User: Which surface of the bacterial ferric uptake regulation protein does this minibinder cover?

Target: MKEKNLPGYTRRNVMQKRGILTNYLSKHGLKMTGQRETVLNEFLRREGHSTAEELTAAVKKKDKTIGQATVYRFLKILVRSGIGQEVRLGDGVVRYEYTMGLDHHDHLICERCGKTVEILDESIEKLQEKLAEEHGFVVTRHVMNIFGICEKCRTG

Starting binder: SVVEDWRETLRLLERFVETGDPRYLREAARIFQRALLESEPDNFSPEEERELSYYLKRMFALSRWYFRRHPDDRVAREFLYEIFR

Structure prediction before any mutation:
Amino acid sequence: MKEKNLPGYTRRNVMQKRGILTNYLSKHGLKMTGQRETVLNEFLRREGHSTAEELTAAVKKKDKTIGQATVYRFLKILVRSGIGQEVRLGDGVVRYEYTMGLDHHDHLICERCGKTVEILDESIEKLQEKLAEEHGFVVTRHVMNIFGICEKCRTG
Amino acid sequence: SVVEDWRETLRLLERFVETGDPRYLREAARIFQRALLESEPDNFSPEEERELSYYLKRMFALSRWYFRRHPDDRVAREFLYEIFR
């Protein structure tokens, strides 16, 4: 699990991103409704990527009036604003994640069926940081995709 | 209208599943992306929300159903990405 004090997961960074979105909405004649506020809060709080369906299920726990069409429309707005990005892991399903905040999004991807597993291992993260420091780099972000064969595809 | 466009997208996906003809996917992508870019309202009325959510849920379910049964169909996978891009 990602630590609260990571650069991309601070209260100040979240407030800055909300300001960016508010400016984008104003420039394009769009409104920040209460439902959109609820979706944004959940989107920014989630670790890793989500489908529109998964995000809808999560926000309905807080406001059952929020529907999938509203969530999907707003996700497209978030992508256009630069706050979100589309993630394609080779399984034919579009996912969305927060693009600002320097999240570490690592995945296991099945080459046979496209199954994806979001992974986070603190030891691997420390090794990546150490390696970058040894070469004089300050890490701002990374992406690690590990391709293989999932258990179902391997055992049939 | 947005409702009509999303309904038509679902119909085209259903026709693709029935026939295997990727031309239905290509047309579905064109209609859905146009609807997203050009004339969708800033927010949906409660009735629009209900109808559009129904169509979207059906489209996602059908796409996942198809992909699960045809994981090697790379052409369909690329078009499904295009529809929901």

Advisor: It lies along the target helix running from Q68 to R80, reaching R36 on one side and the loop around D91 on the other. All structures and outcomes here are model predictions, and none is an experimental measurement.

User: The starting binder is the incumbent. What does L52->V/L56->A do in its third helix?

Advisor: It is a large predicted loss. Binder L52 only grazes target A69, while L56 rests against target Q68 and Y72. With both shortened, no reliable pose emerges, and this trial cannot separate their effects.

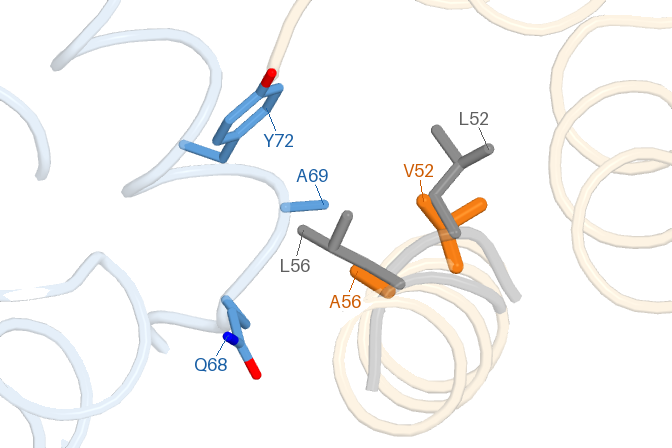
L52->V/L56->A near target Q68, A69 and Y72, with old side chains gray, new ones orange and target residues blue. The close-ups each come from a single predicted structure, whose polar contacts are dashed; the text counts only contacts that most of the models share.

User: What about L56->R?

Advisor: Predicted affinity is far lower. The binder has no dependable placement, perhaps because a long, charged side chain fits poorly where leucine meets target Q68 and Y72.

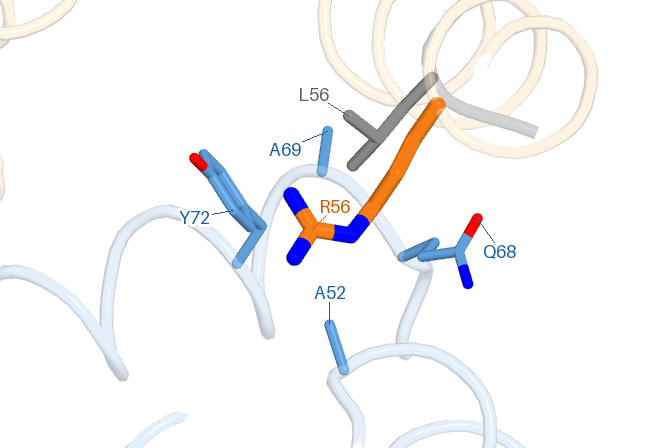
L56->R, overlaid on the incumbent's pose, with target A52, Q68, A69 and Y72.

User: And E40->A, in the loop after the binder's second helix?

Advisor: This is predicted to be helpful, and becomes the incumbent. The salt bridge to target R73 goes, and alanine only brushes that residue. However, binder L36 now packs against R73 and hydrogen-bonds to it through its backbone. The smaller side chain may let R73 settle closer.

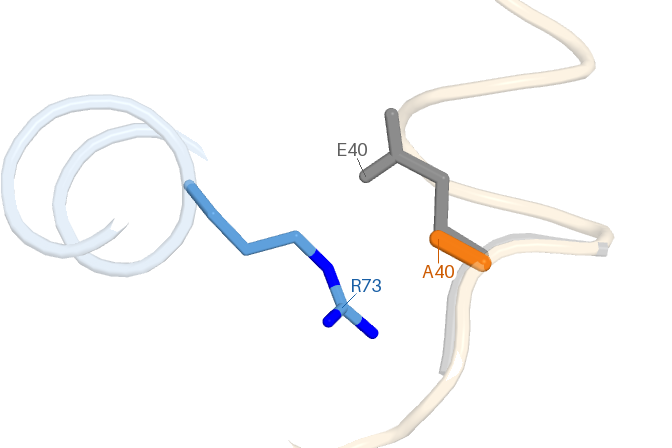
E40->A beside target R73.

User: How does L56->P fare?

Advisor: It is expected to be a much weaker binder. Proline touches target Y72 but not Q68. Binder F32 leaves Y72, and binder S53 loses its hydrogen bonds to the backbone of target Q68 and A69. Proline plausibly distorts the helix.

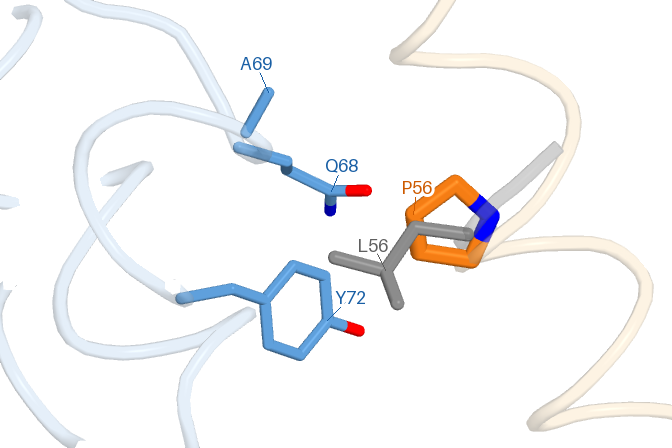
L56->P with target Q68, A69 and Y72.

User: Suppose the third and fourth helices get R64->W/Y81->V.

Advisor: The pair is predicted to be harmful. Binder R64 forms a salt bridge with target E53 and touches V93, while binder Y81 lies against target R88 and V94. Neither replacement keeps a lasting contact, so either could be responsible.

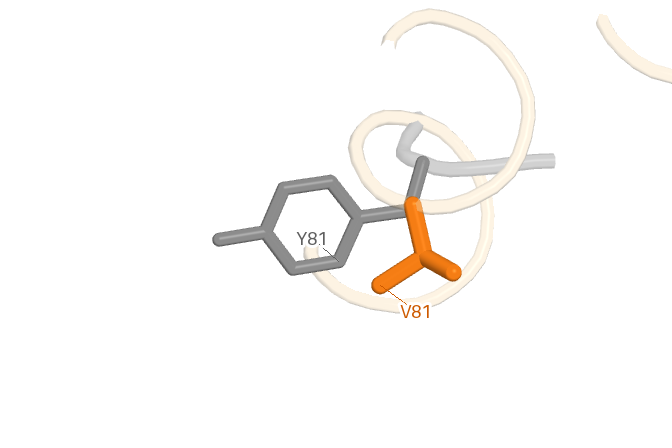
Y81->V, with the old binder overlaid on the new pose and no target residue near enough to draw.

User: And R64->L/R77->L, in the same helices?

Advisor: That is a predicted gain, and the new incumbent. Binder L64 gives up the salt bridge but nestles against target G92 and V93, a plausible nonpolar match. Binder N43 also gains a hydrogen bond to target T33. Position 77 has no stable target contact before or after, but neither mutation can be credited alone.

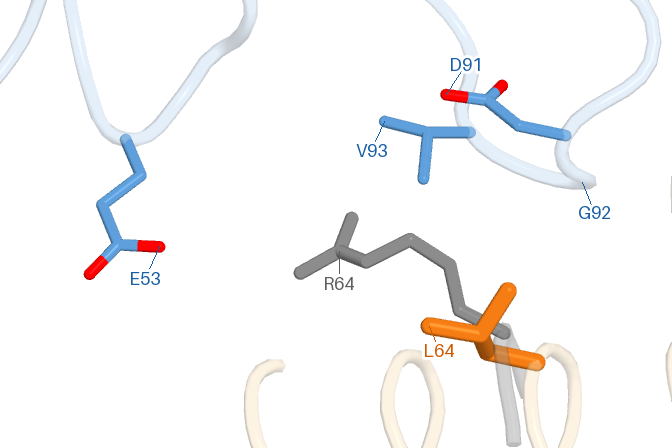
R64->L with target E53, D91, G92 and V93.

User: Does L56->H suit the binder?

Advisor: It is predicted to be very harmful. Leucine's packing on target Q68 and Y72 gives way to an uncertain pose. A flat, polar ring seems a poor substitute.

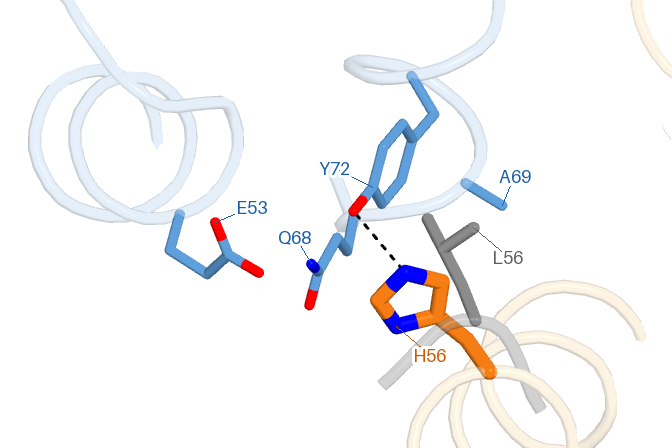
L56->H with target E53, Q68, A69 and Y72.

User: What happens with L56->S?

Advisor: The predicted loss is large, with no convincing pose. Serine is probably too small and polar to cover target Q68 and Y72.

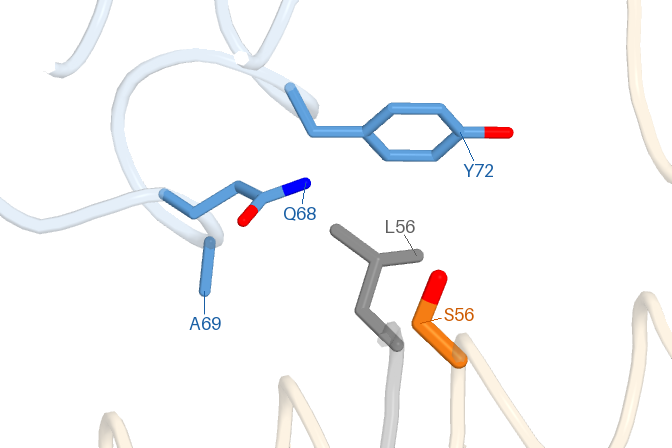
L56->S with target Q68, A69 and Y72.

User: And L56->A by itself?

Advisor: Expect a far weaker binder, again without a reliable pose. Alanine favors helices and is nonpolar, so leucine's size and shape against target Q68 and Y72 appear to matter. The mutation needs no help from L52->V to do this damage.

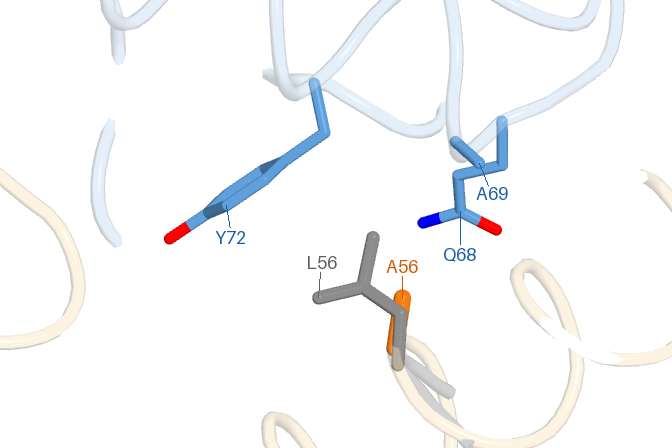
L56->A with target Q68, A69 and Y72.

User: Farther along that helix, what does F67->I do?

Advisor: It lowers predicted affinity. The binder's phenylalanine spreads across target G90, D91 and G92, whereas isoleucine just skims G92. A broad ring probably suits the exposed backbone of this glycine-rich loop.

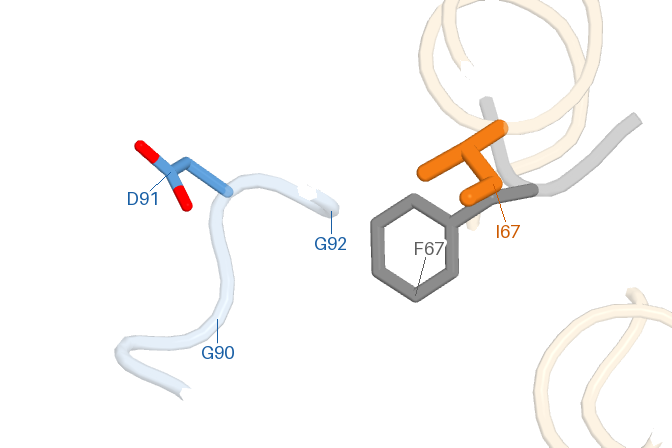
F67->I beside target G90, D91 and G92.

User: How about L64->M?

Advisor: This is a predicted loss. Methionine touches target G92 and V93 just as leucine does, so local contacts do not explain it. Elsewhere, binder N43 loses its hydrogen bond to target T33.

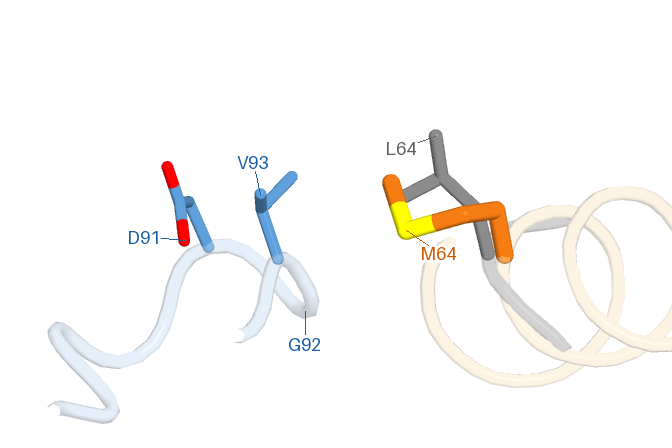
L64->M with target D91, G92 and V93.

User: And S53->D, in the binder's third helix?

Advisor: Predicted affinity falls steeply. Serine hydrogen-bonds to the backbone of target Q68 and A69, but aspartate scarcely reaches Q68. Binder E49 loses its bonds to the same backbone. A second acid may be hard to accommodate so near E49.

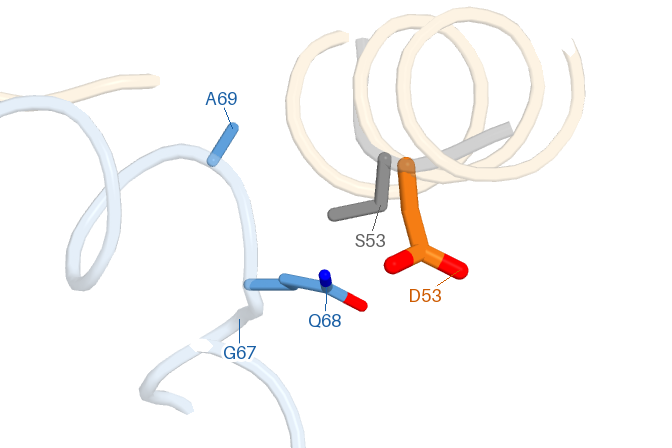
S53->D with target G67, Q68 and A69.

User: Back in the loop, what about A40->I?

Advisor: It is expected to bind more weakly. Isoleucine keeps the packing and backbone hydrogen bond that the incumbent's alanine now makes with target R73. Binder N43 loses its bond to target T33, and binder F67 slips off target G90. Extra bulk may shift the binder.

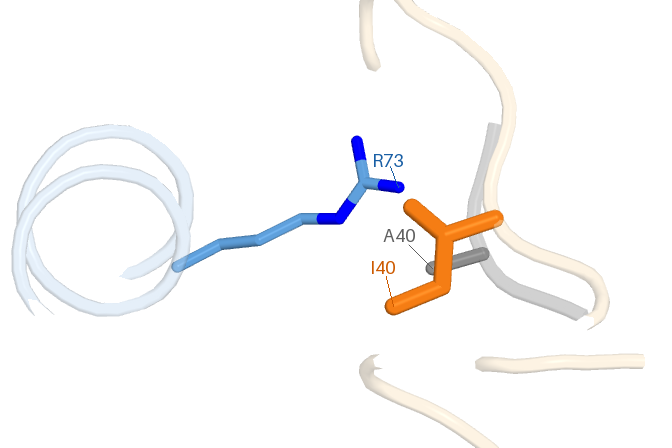
A40->I beside target R73.

User: What comes of S53->D/I83->V?

Advisor: A large predicted loss. Binder position 83, in the fourth helix, only grazes target Y72 either way. D53 again lacks serine's bonds to target Q68 and A69, and since that mutation fares similarly alone, it is the likely cause.

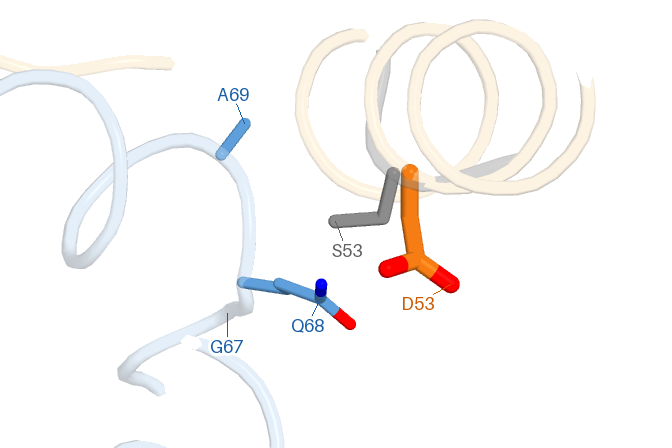
S53->D with target G67, Q68 and A69.

User: And the loop pair A40->S/F44->I?

Advisor: Together they are predicted to be very harmful, and the pose becomes uncertain. In the incumbent, binder A40 meets target R73 and binder F44 covers target A69, T70 and R73. Losing the ring could be costly, but serine's share is unknown.

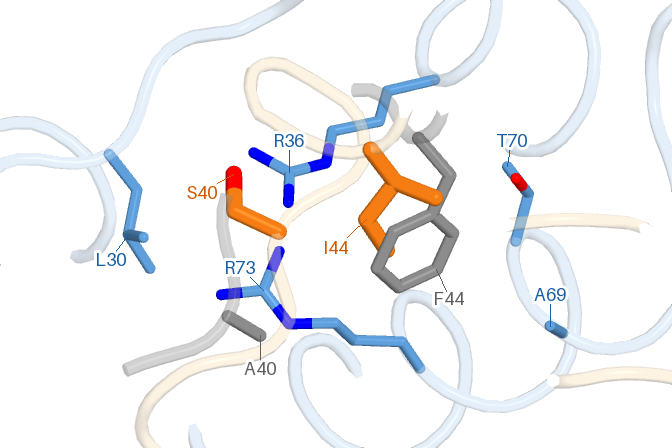
A40->S/F44->I, overlaid on the incumbent's pose, with target L30, R36, A69, T70 and R73.

User: What does F84->Y do near the binder's C terminus?

Advisor: It raises predicted affinity and takes over as the incumbent. Both residues hydrogen-bond through their backbone to target Y72 and K76, and the added hydroxyl has no evident partner. Binder R85 is no longer close to target R88, so reduced repulsion between positive charges may contribute.

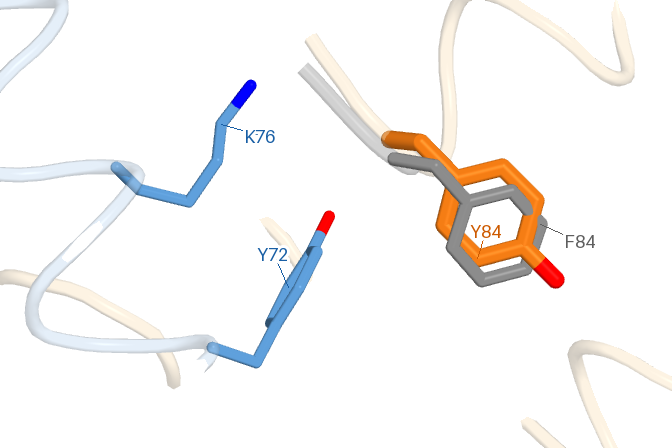
F84->Y with target Y72 and K76.

User: And P41->D/S53->D?

Advisor: This is expected to be a much weaker binder. Binder P41's backbone bond to target R73 disappears, as do those from L36 and A40, and D41 only brushes target G29, L30 and R36. Here D53 does bond to the backbone of target Q68 and A69, so lost bonds there cannot explain every aspartate result. Either mutation may contribute.

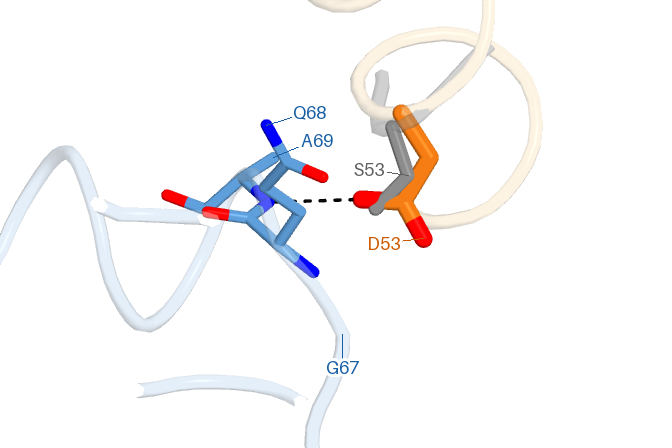
S53->D with target G67, Q68 and A69.

User: Which design comes out best, and what does this target want?

Advisor: The best carries E40->A/R64->L/R77->L/F84->Y, a large predicted gain over the start, with a confidently modelled interface.

Final binder: SVVEDWRETLRLLERFVETGDPRYLREAARIFQRALLESAPDNFSPEEERELSYYLKRMFALSLWYFRRHPDDRVALEFLYEIYR

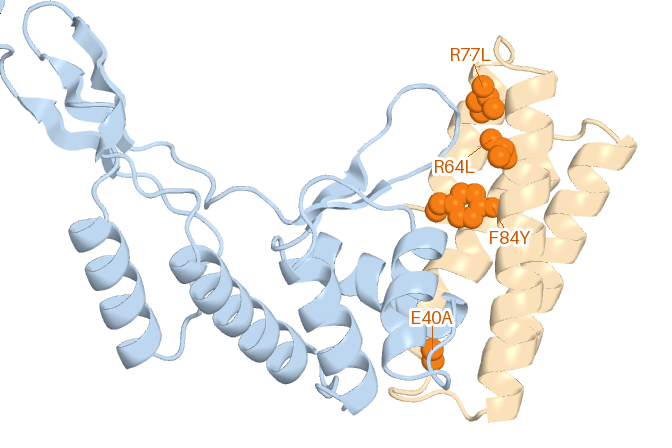
The whole final complex, with the target pale blue, the binder pale orange and side chains that differ from the start as orange spheres.

The predictions favor leucine at binder position 56, against target Q68 and Y72, with binder S53 and E49 hydrogen-bonding to the backbone around target Q68 and A69. They prefer a small alanine at binder position 40, where the surrounding backbone engages target R73. Against the target's G90 to V93 stretch, they favor leucine at binder position 64 and an aromatic ring at 67, while tyrosine edges out phenylalanine at 84. Binder P41, F44 and Y81 seem worth keeping, though each is changed only as part of a pair.

They argue against shrinking binder L56 or making it polar or proline, and against aspartate at 53, bulk at 40, methionine at 64 and isoleucine at 67. Close fit appears to count for more than charge pairing here, since the best design gives up the starting salt bridges to target R73 and E53.